The target was a bacterial DUF1330 domain-containing protein: MTALIVIELTVKNGDKLKEYSAQTPAILKKFNGELLIKGKTSQLHDSANLSPAYDTMVVFQFPSKEDASAWYNSPEYQELLGLRDEAMSSTFKLLA

The starting binder was a nanobody, numbered sequentially along its chain: EVQLVESGGGLVQAGGSLRLSCVASGITISDNVMAWYRQPPGNERDWVATIVGSRTYYADSVKGRFTVSRDNAKNTLYLQMNSLEPEDTATYYCWDSKAKIWGQGTLVTVSS

A model of the two together, with the target as the first chain:
């Protein structure tokens, strides 16, 4: 079953984002992941103000939830979490 | 006091086989994403293999020669290494994603 990693984010530091983004495509490829969509978002509705005001969405597609899990939990990706948190405020969700 | 302890390394001639073990204590590994990495002398640590549930993933340089597996009853991750080449000489490390820890490593030396 195809799986998606759905990321909502707001950039905190553009230089750190460049550092992060330079490293992530190679890691993604190891686990058969690919960029499906990336875009700016506008809020249409939030009944209870449940979400942070993220302005960007990125979606990665993987052949399976196991591929996505292998990617996210790789030491290469996990080493980037500090840089990621400096670069952006974000939430990561697995849709499978 | 979560620990991963690798063993099974040693000196082996090219074309030979070794089986590495990574025994976990202080954590149950049955559902964890786990991996083998290796560090050749004087070089950076390179990815070898990853296991997620029943799925396995391999670096191109080891596909068809190495097999990662897990024995949940023994809380142990294995790496079966066949058709060893001198380029496989490295210290091999086990990684556990839940505890985010490395083992101390086991040295494999492949002589020609």

The site was mostly helical, comprising the target's Lys30, Phe31 and a stretch from Ser64 to Gln78. The nanobody's CDR2 lay against the target's Glu66 and Asp67, CDR1 and CDR3 met around Asn73, and framework aromatics covered Lys30, Pro75 and Glu76. Nothing was tested at the bench, and all structures and binding effects are a model's predictions.

Each design was built on the best one so far, called the working design, and compared with it. Throughout, edited residues belong to the binder and the partners they contact belong to the target.

## Design 1: Thr50→Val + Val52→Pro

In CDR2, Thr50 grazed the target's Phe31 and Ala70, while Val52 rested on Glu66 and Ala70. In silico, affinity declined. No reliable pose emerged; proline may have distorted the loop, but the two effects could not be separated.

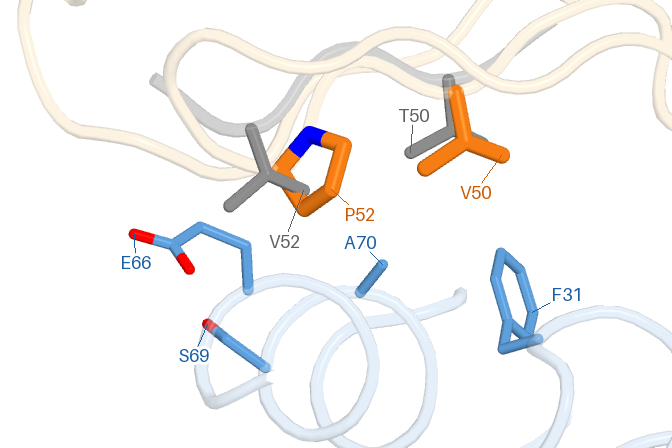
Thr50→Val + Val52→Pro laid onto the earlier pose near Phe31, Glu66 and Ala70, with old side chains gray, new ones orange and target residues blue. Dashes in these pictures mark polar contacts in a single prediction; the text counts only contacts that most of the models share.

## Design 2: Tyr57→Phe + Ser97→Tyr

Tyr57 of CDR2 hydrogen-bonded to both the side chain and backbone of the target's Asp67, and Ser97 of CDR3 lay against Asn73. The variant lost predicted affinity. Its placement was uncertain, leaving both the missing hydroxyl at 57 and the added bulk at 97 as possible causes.

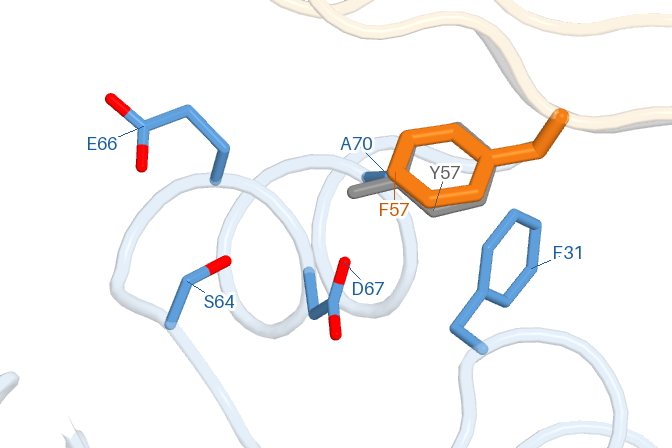
Tyr57→Phe laid onto the earlier pose beside Phe31 and Asp67.

## Design 3: Tyr57→Ser

This edit alone removed the ring that lay on the target's Asp67 and bonded to it. It was predicted to benefit binding and was carried forward. Ser57 hydrogen-bonded to Asn32, and the binder shifted, bringing its Val33 onto Glu66 and Ala70 and its Val52 onto Asp67. The smaller residue perhaps allowed a better seating.

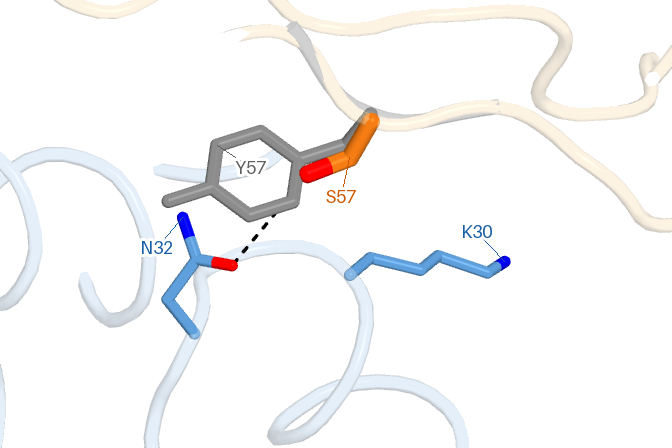
Tyr57→Ser near Lys30 and Asn32, with the old binder laid onto the new pose.

## Design 4: Arg55→Lys + Ser57→Trp

In the shifted pose, Arg55 of CDR2 touched the target's Pro63 and formed a salt bridge with Asp67, while Ser57 bonded to Asn32. Modelled binding was enhanced, and this became the working design.

The binder moved again. Lys55 kept the salt bridge, bonded to Ser64 and leaned on Glu66. Trp57 spread across Phe31, Glu66, Asp67 and Ala70 and hydrogen-bonded to Asp67. An indole offers both a broad nonpolar face and a donor, which plausibly suited this mixed patch, although neither edit was tested alone.

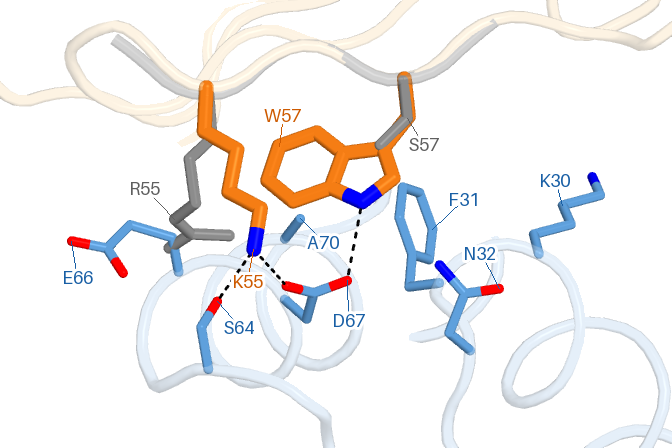
Arg55→Lys + Ser57→Trp near Phe31, Ser64, Glu66 and Asp67, with the old binder laid onto the new pose.

## Design 5: Thr50→Val + Val52→Ala + Ser97→Asp

Thr50 now sat on the target's Phe31, Val52 on Glu66 and Ala70, and Ser97 on Asn73. Computed affinity fell sharply. With three contacts altered and no dependable pose, the cause remained open.

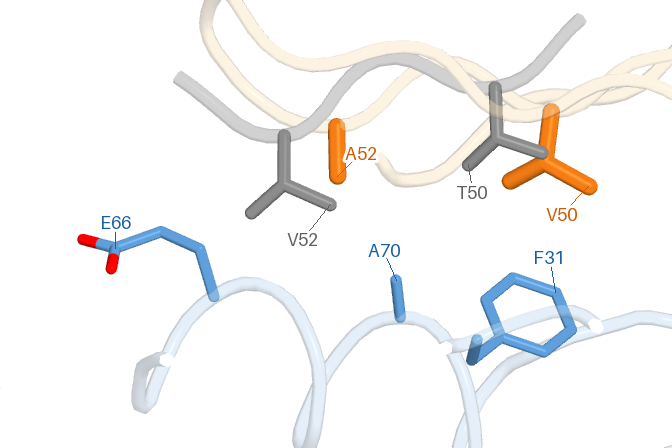
Thr50→Val + Val52→Ala beside Phe31, Glu66 and Ala70.

## Design 6: Trp57→Asn + Ser97→Tyr + Lys100→His

Trp57 covered the patch around the target's Phe31 and Asp67, while in CDR3 Ser97 touched Asn73 and Lys100 bonded to Gln78. The variant lost much of its predicted affinity and could not be placed with confidence. Removing the indole's broad surface may have contributed, as may either CDR3 edit.

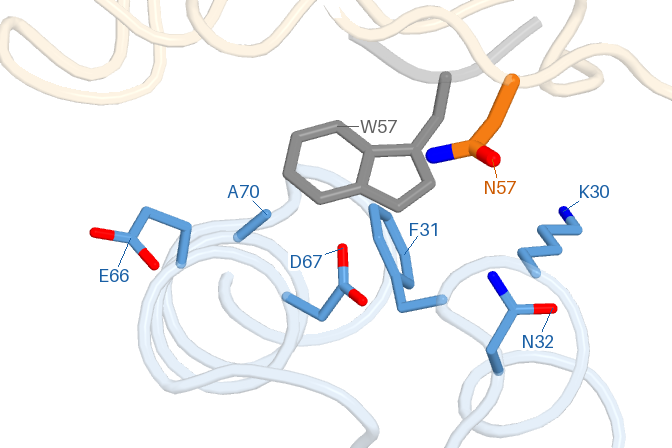
Trp57→Asn facing Phe31, Glu66, Asp67 and Ala70.

## Design 7: Val33→Glu + Ser54→Thr

Val33 of CDR1 nestled against the target's Ser69, Ala70 and Asn73, whereas Ser54 of CDR2 had no lasting partner. The pair was predicted to be strongly detrimental. The pose was unresolved, but a longer, charged side chain may have fitted poorly at 33 in this setting.

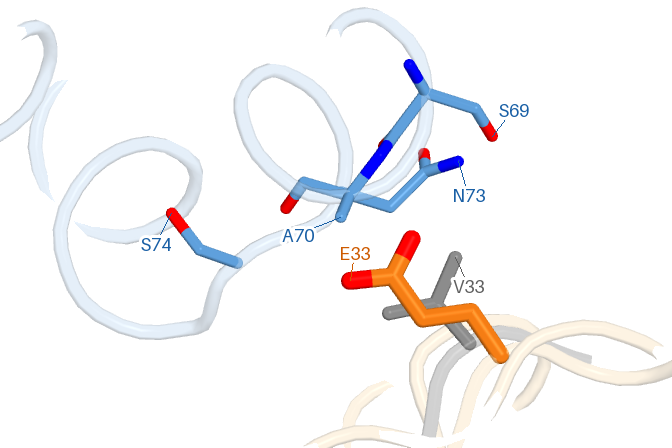
Val33→Glu beside Ser69, Ala70 and Asn73.

## Design 8: Val33→Thr + Val52→Leu + Trp57→Tyr

All three original residues touched the target's Ala70, each along with other partners. Modelled binding was severely impaired, and no clear pose remained. Although each edit was chemically modest, together they may have spoiled a closely fitted surface.

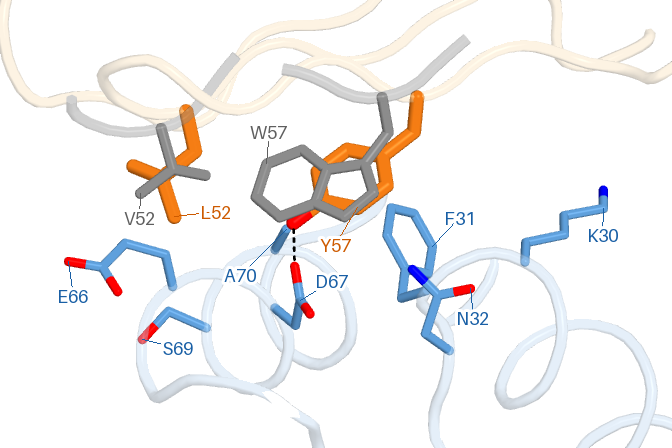
Val52→Leu + Trp57→Tyr near Phe31, Glu66, Asp67 and Ala70.

## Design 9: Thr50→Arg + Trp95→Phe + Ser97→Val

Thr50 contacted the target's Phe31 and Ser97 its Asn73; Trp95 of CDR3 lay on Pro75 and bonded to the backbone of Asn73. In silico, affinity dropped steeply, with no settled pose. Phenylalanine lacks the indole's donor and arginine is far larger than threonine, so several explanations were possible.

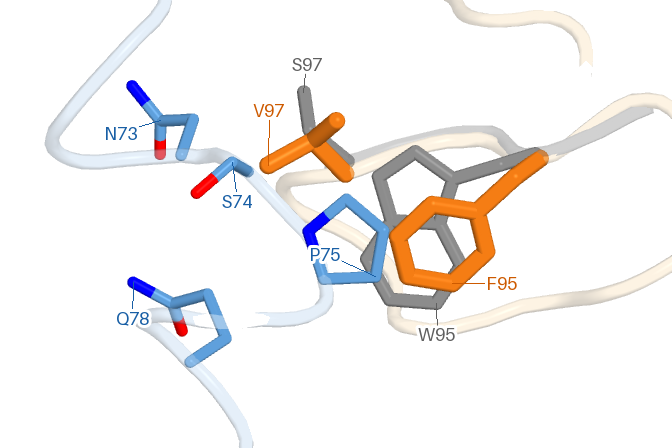
Trp95→Phe + Ser97→Val laid onto the earlier pose near Asn73 and Pro75.

## Design 10: Val33→Glu + Gly53→Glu

Val33 lay against the target's Ser69, Ala70 and Asn73, and Gly53 of CDR2 made no stable contact. The variant suffered a large predicted loss. No trustworthy pose was obtained, so repulsion from the target's acidic Glu66 and Asp67 was only a conjecture.

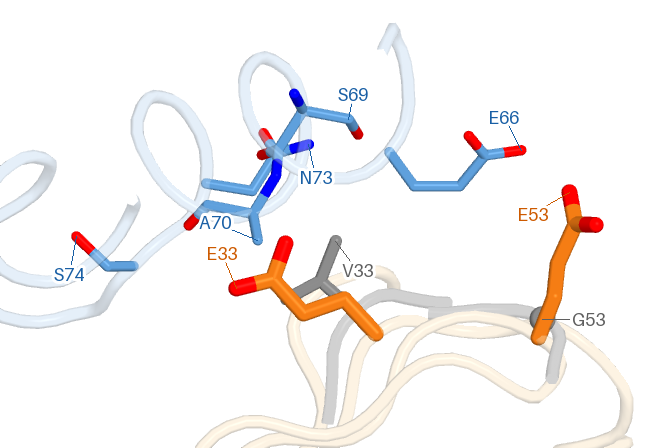
Val33→Glu + Gly53→Glu near Glu66, Ser69 and Asn73.

## Design 11: Val33→Met

Here only the valine facing the target's Ser69, Ala70 and Asn73 was replaced. The edit was predicted to be very harmful and left the pose undefined. Since methionine is also nonpolar, hydrophobicity alone seemed insufficient at this position.

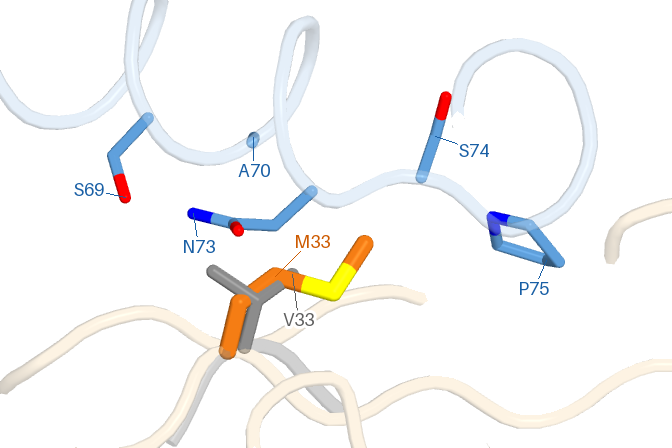
Val33→Met beside Ser69, Ala70 and Asn73.

## Design 12: Ser54→Thr

Ser54 had no regular contact with the target. The edit had no net effect on modelled binding and was not retained. Thr54 likewise found no partner, which pointed to Val33→Glu as the source of the loss in design 7.

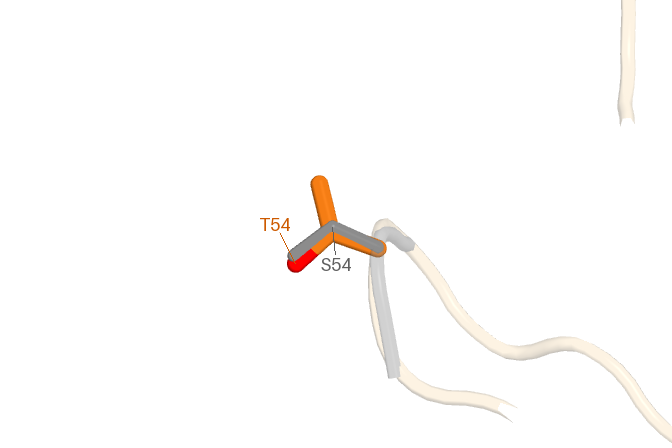
Ser54→Thr, with no target residue near enough to be drawn.

## Design 13: Ser30→Asp + Val52→Gly + Ser54→Thr

Of these residues, only Val52 engaged the target, at Glu66 and Ala70; Ser30 of CDR1 and Ser54 stood clear. Computed affinity improved, and all three edits entered the working design. Gly52 merely brushed Glu66, Asp30 and Thr54 made no steady contact, and the binder's Val33 lost touch with Ser69. The contacts did not explain the gain, though glycine may have let the loop relax.

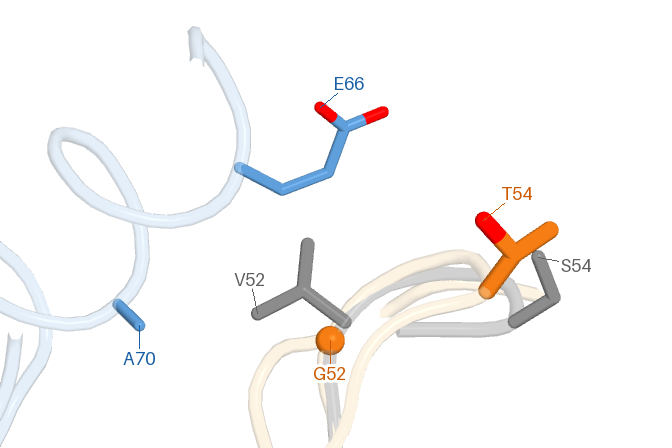
Val52→Gly + Ser54→Thr near Glu66 and Ala70.

## Design 14: Ile29→Asp + Val33→Glu + Gly53→Glu

Val33 still touched the target's Ala70 and Asn73, while Ile29 of CDR1 and Gly53 lacked steady partners. The variant gained predicted affinity and became the working design.

Glu33 hydrogen-bonded to Ser69 and Asn73 and lay against Ser69 and Ala70. The backbones of binder residues 53 to 55 now bonded to Glu66, as did the Thr54 side chain; Asp29 remained unengaged. The same two glutamates had fared badly in design 10, so their effect appeared to depend on context. Gly52 may have let CDR2 close around Glu66, but Asp29, Asp30 and Thr54 also distinguished the two designs.

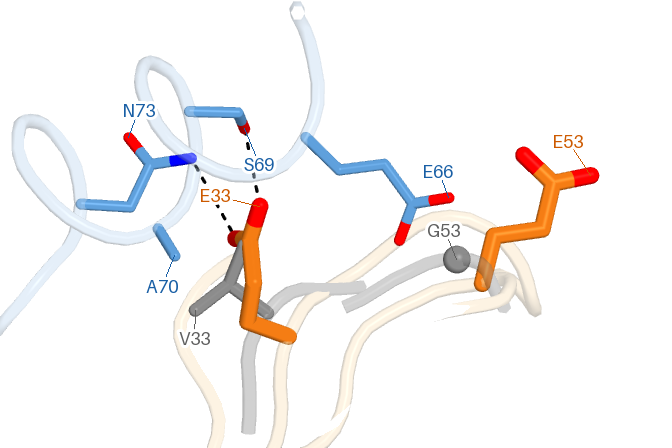
Val33→Glu + Gly53→Glu with Glu66, Ser69, Ala70 and Asn73.

## Design 15: Gly52→Thr + Thr54→Asn + Lys100→Arg

Gly52 skimmed the target's Glu66, Thr54 held it through both backbone and side chain, and Lys100 only just reached Gln78. The combination was predicted to be strongly detrimental. Arg100 bonded to Gln78 and Asn54 to Glu66, but all three backbone bonds to Glu66 vanished, and the binder's Trp47 left Phe31. The new side-chain bonds apparently could not make up for the lost backbone grip.

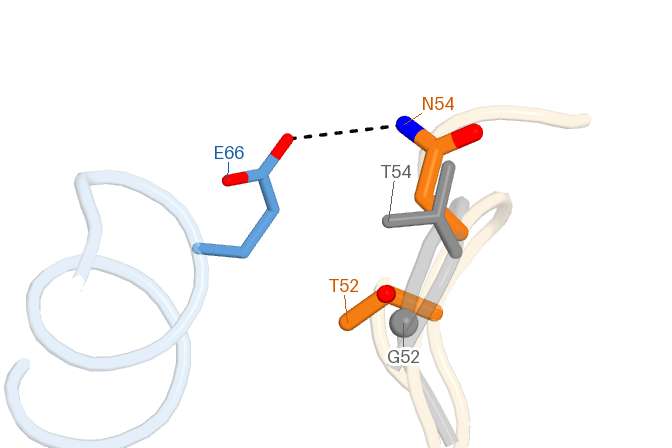
Gly52→Thr + Thr54→Asn beside Glu66.

## Design 16: Glu33→Pro + Glu53→Tyr + Thr54→Ala

Glu33 bonded to the target's Ser69 and Asn73, and Glu53 and Thr54 to its Glu66. Modelled binding was greatly impaired, and no convincing pose was found. Proline and alanine cannot form the side-chain bonds of the residues they replaced, so both polar anchors were probably weakened.

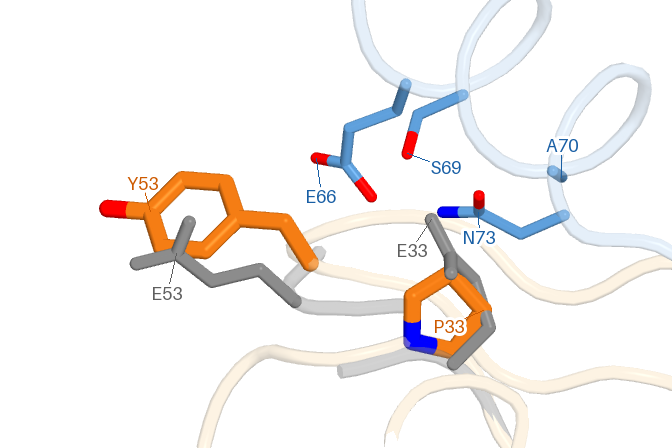
Glu33→Pro + Glu53→Tyr laid onto the earlier pose near Glu66, Ser69 and Asn73.

## The resulting binder

Design 14 was the best overall, with a confidently modelled interface and far better predicted binding than the start. It carried Asp29, Asp30, Glu33, Gly52, Glu53, Thr54, Lys55 and Trp57: EVQLVESGGGLVQAGGSLRLSCVASGITDDDNEMAWYRQPPGNERDWVATIGETKTWYADSVKGRFTVSRDNAKNTLYLQMNSLEPEDTATYYCWDSKAKIWGQGTLVTVSS

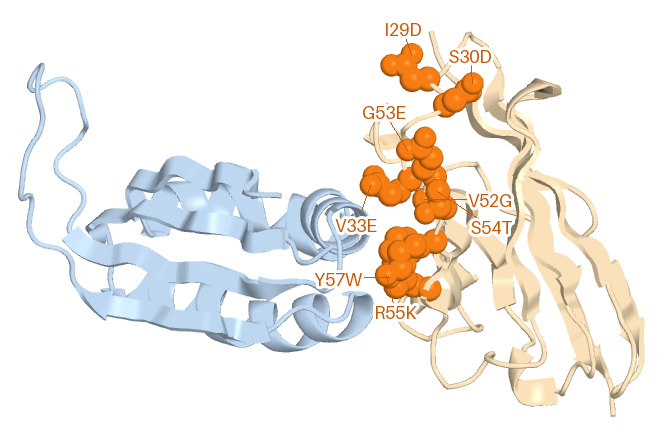
The final complex, with the target pale blue, the binder pale orange and side chains differing from the start as orange spheres.

Against this target, the predictions favored a CDR2 that held Glu66 through the backbone of residues 53 to 55, accompanied by glycine at 52 and a threonine hydroxyl at 54. They favored a positive charge at 55 for the target's Asp67, and at 57 a broad aromatic with a donor, spanning Phe31, Asp67 and Ala70. Glutamate at 33 suited the target's Ser69 and Asn73, but only alongside the other CDR1 and CDR2 edits. The remaining interface was inherited: the binder's Trp47 and Thr50 met Phe31, its Tyr37, Trp95 and Trp102 surrounded Pro75, and Tyr37 also bonded to Glu76.

The predictions disfavored methionine at 33 where valine had fitted, and edits that cost the backbone hold on Glu66. Every design that altered Thr50, Trp95, Ser97 or Lys100, or replaced Trp57, also fared worse, although always with other edits present, so these positions warrant caution rather than a firm rule.